Antibody design against a DUF4288 domain-containing protein

An antibody at this site had to cover a sheet rich in aromatic side chains while also accommodating the acidic residues around it. Burying the rings sheds water favorably, but burying a carboxylate without a polar partner is costly. The target was a DUF4288 domain-containing protein, possibly just one domain of it, from an unclassified Candidatus Margulisiibacteriota bacterium.

Target sequence: MDIYYFMIQAEPLDCNTEKAQHLGAYVNCWVKAENSDSAIEQACGYINNEEWKPLKVEEHFIPERAEYLEQGLEASLKCYDQAVEEGISGIFYCYTEEDC

Starting antibody Fv: VH: QVQLPESGPRLVKPSETLSLTCSVSGESVSNSNYYWTWIRQHPGKGLEWIGNIYYSGSTNYSPSLKTRLTISIDTSKNQFYLRLNSATAADTAVYYCARVKVLKLSPFRSALIINVWGQGTTVTVSS VL: DIVMTQSPLSLPVTPGEPASISCRSSQSLRYSSGNSLLDWYLQKPGQSPQLLIYLDSNRRSGVPDRFSGSGSGTYFTLKISRVEAEDVGVYYCMQSTQYPLTFGQGTKVEIK

Modelled complex:
Amino acid sequence: MDIYYFMIQAEPLDCNTEKAQHLGAYVNCWVKAENSDSAIEQACGYINNEEWKPLKVEEHFIPERAEYLEQGLEASLKCYDQAVEEGISGIFYCYTEEDC
Amino acid sequence: QVQLPESGPRLVKPSETLSLTCSVSGESVSNSNYYWTWIRQHPGKGLEWIGNIYYSGSTNYSPSLKTRLTISIDTSKNQFYLRLNSATAADTAVYYCARVKVLKLSPFRSALIINVWGQGTTVTVSS
Amino acid sequence: DIVMTQSPLSLPVTPGEPASISCRSSQSLRYSSGNSLLDWYLQKPGQSPQLLIYLDSNRRSGVPDRFSGSGSGTYFTLKISRVEAEDVGVYYCMQSTQYPLTFGQGTKVEIK
């Protein structure tokens, strides 16, 4: 299994109690999976479980852990390691209507 | 509703300092999500980014103006300022203050979105 | 500095017809496999500029769907499927990949 990275644009579902606060988010997901198709399915499920709707995959690749260490990308490294241990991790970078 | 009125002298003599104030209302300039920005528009020409300031006092300046330019911020007055020394006729323009949102996309990647503009103030540099 | 070049600089239009404005950057503005740090602003007569489209193709809330943006890292297009009288003004592209932030020269859209 590999760790897959996705950057996914999402919007809150109608049932999301934070819907009034957010227009959308850029969700960064790290997913342990056997292949890309399984990885994106798990990423979308993760986003749906948070009461968000995935709209568009902006970027995806298989990251190198060593590059996160070398570049000092602590948040990415933590999320990578969480995905290794727990199967998936994510960060929501939310934005509002006022932001745009 | 955020507003960014510009104020200051509308006529500046050559070699003197062009000084403008942006008075921010509807929110605090002490916000880690925003850069407070100056942009100008020359007669019959397009927009030119001048520079910005973060609430900590950190600045970024247009290279073409950097040697004459100071942008500062006073969080207690909720204002930020433009000073452009040694004014010339080439500095005649409409000056806008603006709010720029830092839109995070990933842990290492952000976009800068100009999401609020002042109404603009015309400054003429003439003897 | 990243140079932004717009075409055309003047665009007379007839209401109801399509319009297209292009913007070219001197270097890639790409942040992902499909999108770029390129925004479009509209300055209506007598007004300040206002955000129209952000990050290549995302319409700001309240912008009609007759406006669409697309691009390829160095070449970007804003399309208006059917021009209305309220669409007159000067359109600017802007890049935010690096300082200094730079704008295109503007495209003046006017009714002929």

All structures and outcomes here were computed, with each design judged at its predicted interface, and none was measured. H: and L: mark the antibody's heavy and light chains, each numbered sequentially, and unprefixed residues belong to the target. Every design was built on and compared with the best so far, called the working design.

The first design was H:Y34P/H:P107T. H:Y34 in CDR-H1 grazed E98 and D99, and H:P107 in CDR-H3 rested on A75 and Y93. Predicted affinity hardly moved, and the pair was not kept. The new proline made no lasting contact, while the threonine held A75 and exchanged Y93 for a hydrogen bond to S76. Gains and losses elsewhere may also have cancelled out.

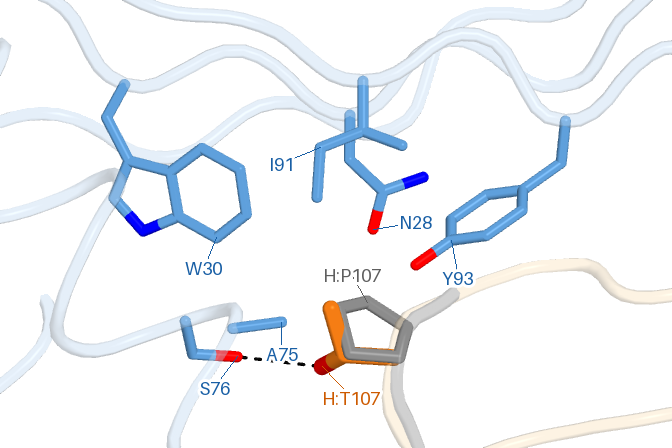
H:P107T near A75, S76 and Y93, with the old side chain gray, the new one orange and target residues blue. In every panel, a dashed line is a polar contact in that particular model; the description keeps to bonds found in a majority of the models.

L:N58S/L:R60I changed two CDR-L2 residues. L:N58 hydrogen-bonded to Q9, and L:R60 lay against the terminal C100 and hydrogen-bonded to its backbone. The pair was predicted to impair binding severely and was dropped. No reliable placement emerged for the antibody. Serine may be too short to reach Q9, and isoleucine has no side-chain donor for C100.

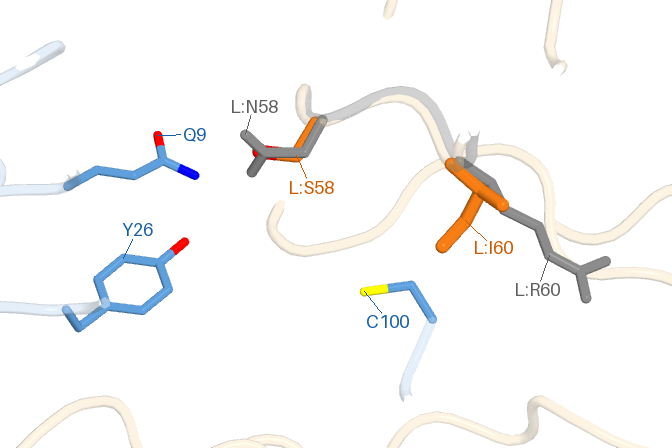
L:N58S/L:R60I laid onto the earlier design's pose, with Q9, Y26 and C100.

H:Y34K/H:K104Q replaced the tyrosine at the fringe of E98 and D99 and a CDR-H3 lysine lying on Y93. The modelled interaction got much weaker, so neither was retained. H:K34 only brushed D99, and H:Q104 still lay on Y93. Such similar contacts did not explain the loss.

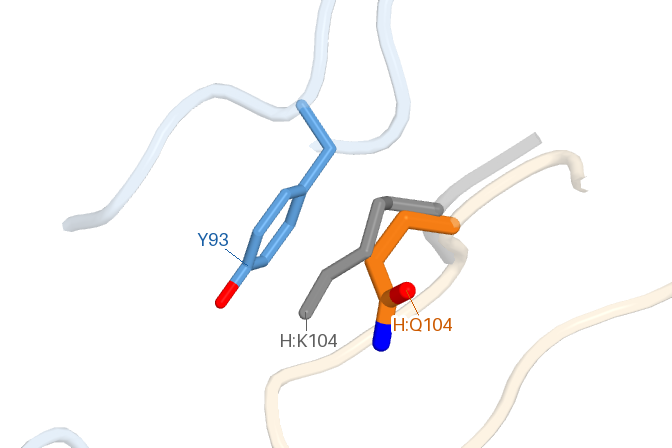
H:K104Q beside Y93.

H:Y34F/L:S33A removed two hydroxyls, from the same tyrosine and from a CDR-L1 serine that skimmed E58 and E59. This design was expected to be a weaker binder and was set aside. H:F34 remained just within reach of D99, and L:A33 of E58. Less polar surface may suit these carboxylates poorly, though the earlier proline showed that the tyrosine hydroxyl was not always needed.

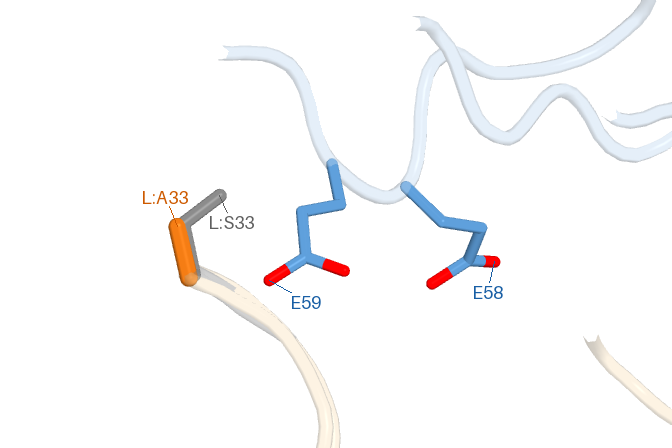
L:S33A beside E58 and E59.

H:K101F/H:V102I altered neighbors in CDR-H3. H:K101 formed a salt bridge with D99, whereas H:V102 had no persistent contact. The pair was predicted to improve binding and entered the working design. H:F101 spread across Y95, D99 and C100, while H:I102 stayed off the target. H:Y34 gained a hydrogen bond to D99 and H:L103 reached Y26, although a salt bridge from H:R109 to E59 and two contacts with C100 disappeared. Aromatic packing plausibly outweighed the lysine's charge, with tyrosine now partnering D99, but the isoleucine could have helped by shaping the loop.

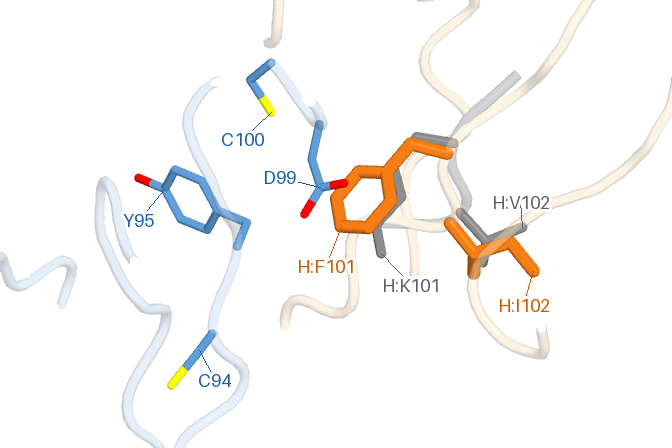
H:K101F/H:V102I with Y95, D99 and C100.

In H:I114F/L:N58K, the CDR-H3 isoleucine had no regular target partner, and the asparagine by now only grazed Q9 and Y26. Predicted affinity rose, and both replacements were carried forward. L:K58 hydrogen-bonded to Q9 and formed a salt bridge with the target's E58. H:L103 also reached C100, while H:R99 lost its backbone hydrogen bond to E98. A long, positive side chain serving two polar partners was the likeliest explanation, although H:F114, still away from the target, might have contributed indirectly.

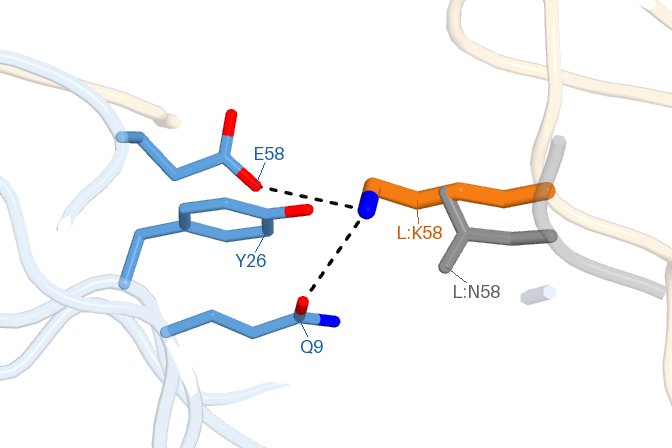
L:N58K with Q9, Y26 and E58.

H:F108Y/L:Y54L involved a CDR-H3 ring resting on L73 and a framework tyrosine against C100. The modelled interaction was about as strong as before, and the working design stood. H:Y108 kept L73 and added hydrogen bonds to the backbone of E74 and A75, and L:L54 still met C100, but H:P107 left Y93. The new bonds may have done little more than replace bonds to water.

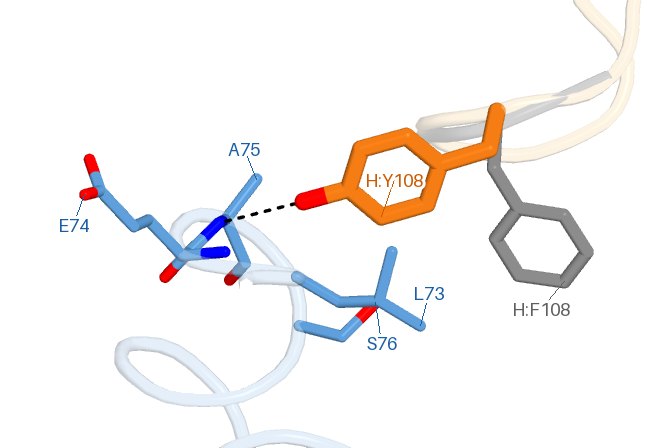
H:F108Y with L73, E74 and A75.

H:N115Y/L:R60L changed two residues facing the target's C-terminal tail. H:N115 in CDR-H3 sat against D99 and hydrogen-bonded to the backbone of E98 and D99, and L:R60 touched C100. The pair was predicted to destabilize the complex greatly and was discarded. The antibody could not be placed with any certainty. A bulky ring may not fit the asparagine's space, and losing the arginine removed positive charge beside an acidic tail.

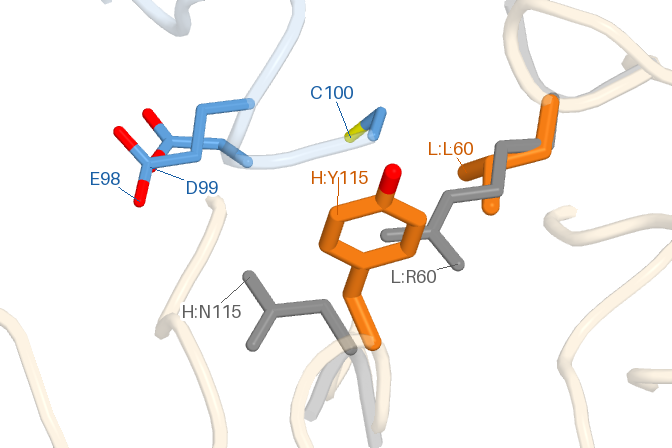
H:N115Y/L:R60L laid onto the earlier design's pose, with E98, D99 and C100.

H:N115Q/L:S61L lengthened that asparagine by one carbon and replaced a CDR-L2 serine that touched E97 and shared a backbone hydrogen bond with C100. Predicted affinity fell sharply, and the design was abandoned. H:Q115 preserved the asparagine's contacts, and L:L61 still touched E97 but lost the bond to C100. H:F101 and H:L103 also lost C100, and the salt bridge from H:R99 to E98 broke. Extra bulk at either position may have displaced the tail.

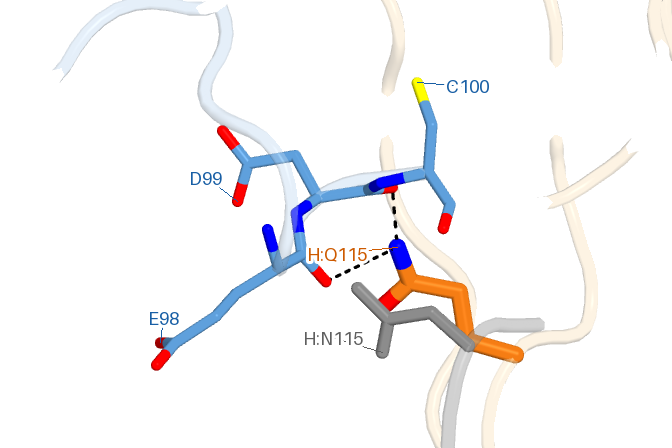
H:N115Q with E98, D99 and C100.

H:Y34R/H:L105Y replaced the tyrosine now bonded to D99 and a CDR-H3 leucine that nestled against M7 and Y26, its backbone hydrogen-bonded to N28. The result was expected to be a far weaker binder and was not pursued. H:R34 made a salt bridge with D99, and H:Y105 kept the leucine's partners. However, H:R99 traded its E98 salt bridge for a backbone hydrogen bond, and H:F101 and H:L103 lost C100. Either larger residue could have shifted the fit at the tail.

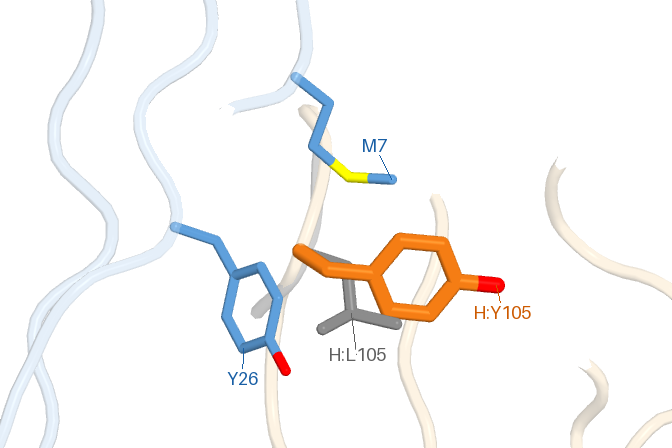
H:L105Y with M7 and Y26.

H:L105M/H:P107L changed the same leucine and the proline, which now lay against W30, A75 and Y93. The modelled interaction got weaker, and both were rejected. H:M105 kept Y26 and N28 but lost M7, while H:L107 held A75 and swapped the two aromatics for S76 and I91. H:R109 regained E59, but light-chain contacts with E59 and Y26 vanished. The more flexible side chains probably fitted the sheet less closely.

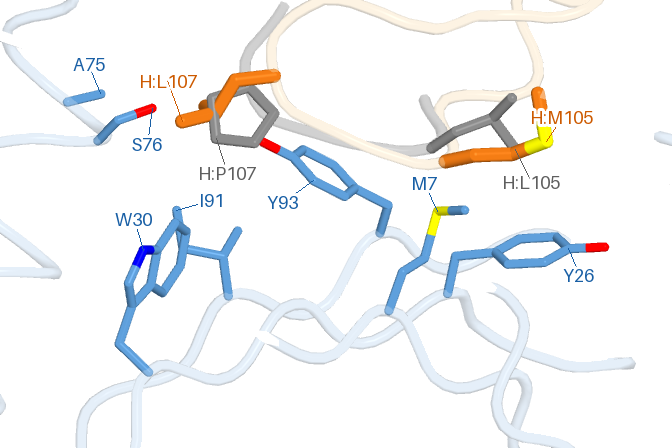
H:L105M/H:P107L with M7, Y26, W30, A75, S76, I91 and Y93.

H:F101R/H:L105P took out the ring covering Y95, D99 and C100 along with the leucine on M7 and Y26. The pair was predicted to impair binding heavily and was not adopted. No dependable binding geometry was found. Arginine presumably gave up the ring's packing, and proline, lacking a backbone NH, could have disrupted the pairing with N28.

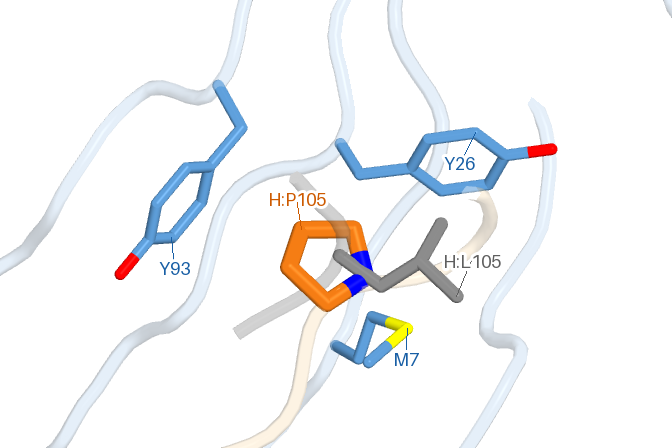
H:L105P with M7, Y26 and Y93.

H:K104P/H:I113A replaced the lysine on Y93 and a CDR-H3 isoleucine at the edge of D99. Predicted affinity fell steeply, leaving the working design unchanged. The arrangement of the complex was uncertain. Proline may have distorted the loop, or alanine may have left it poorly supported.

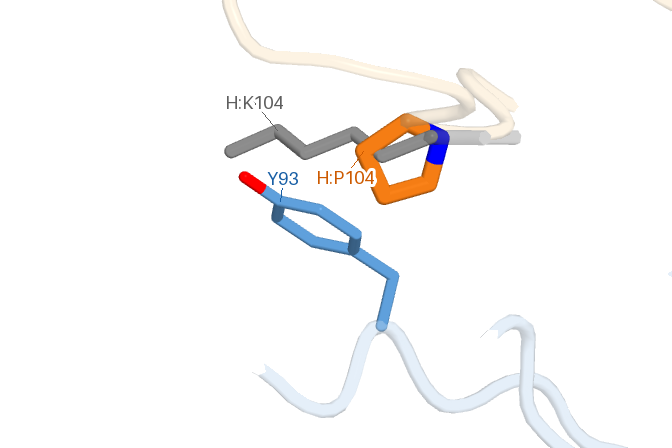
H:K104P laid onto the earlier design's pose, beside Y93.

H:L103F/H:K104Y put rings in place of a leucine touching Y26, Y95 and C100 and the lysine on Y93. Predicted binding was essentially unchanged, and the pair was not kept. Both rings retained the old partners, while C100 lost H:F101 and gained H:I113 and L:L51. This stretch apparently had room for aromatics, and the lysine's charge seemed dispensable in this combination.

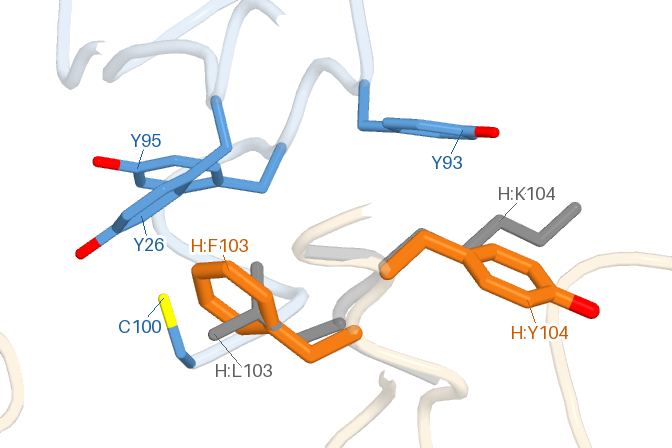
H:L103F/H:K104Y with Y26, Y93, Y95 and C100.

H:I113L/L:Y54H changed the isoleucine near D99 and the framework tyrosine on C100. The design was expected to bind about equally well and was not carried forward. Both new residues touched C100, and L:R60 picked up a backbone hydrogen bond to E98 as H:N115 lost one. Contacts seemed to be redistributed without net benefit.

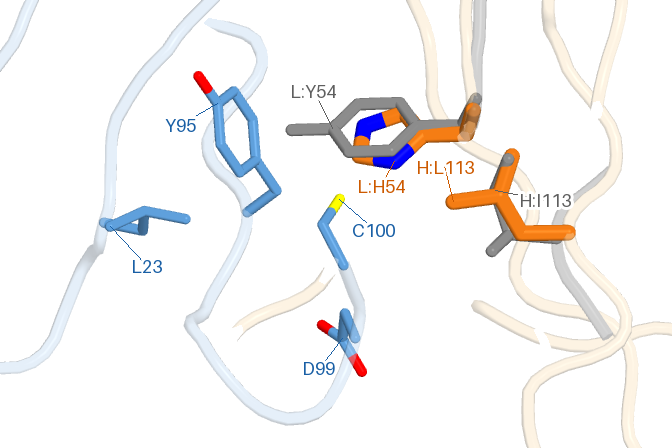
H:I113L/L:Y54H with Y95, D99 and C100.

The best design overall carried H:K101F/H:V102I/H:I114F/L:N58K. It was expected to be a much stronger binder than the starting antibody, and its interface was predicted with confidence.

Final sequence: VH: QVQLPESGPRLVKPSETLSLTCSVSGESVSNSNYYWTWIRQHPGKGLEWIGNIYYSGSTNYSPSLKTRLTISIDTSKNQFYLRLNSATAADTAVYYCARVFILKLSPFRSALIFNVWGQGTTVTVSS VL: DIVMTQSPLSLPVTPGEPASISCRSSQSLRYSSGNSLLDWYLQKPGQSPQLLIYLDSKRRSGVPDRFSGSGSGTYFTLKISRVEAEDVGVYYCMQSTQYPLTFGQGTKVEIK

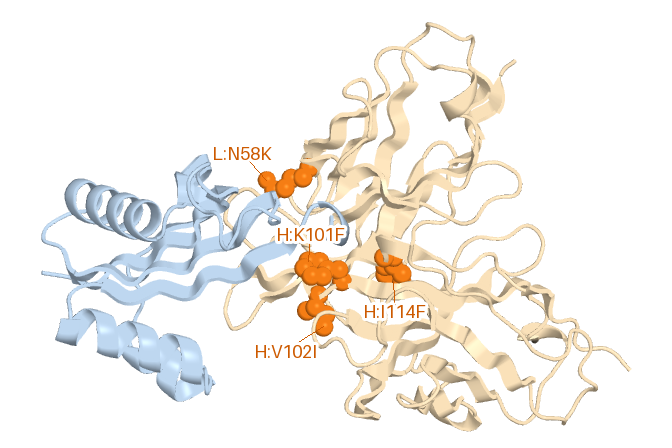
The whole final complex, with the target pale blue, the antibody pale orange and side chains that differ from the start as orange spheres.

The predictions favored a largely hydrophobic CDR-H3 across the sheet: an aromatic at H:101 over Y95 and the tail, leucine or phenylalanine at H:103, leucine at H:105 against M7 and Y26 with its backbone bonded to N28, and a compact residue such as proline at H:107. Lysine or tyrosine at H:104 covered Y93, and a ring at H:108 covered L73. Around this core they favored well-placed polar groups: lysine at L:58 for Q9 and E58, the CDR-L1 hydrogen bonds to E58 and E59, and H:Y34, H:R99, H:N115, L:R60 and L:S61 along the tail. L:54 accepted several side chains.

The predictions argued against proline at H:104 or H:105, larger residues at H:115 or L:61, and aliphatic replacements for L:R60. Positive charge was no general remedy for the acidic rim, since designs with lysine or arginine at H:34, or arginine at H:101, had much lower predicted affinity. Because every replacement came in a pair, these preferences at single positions remain inferences.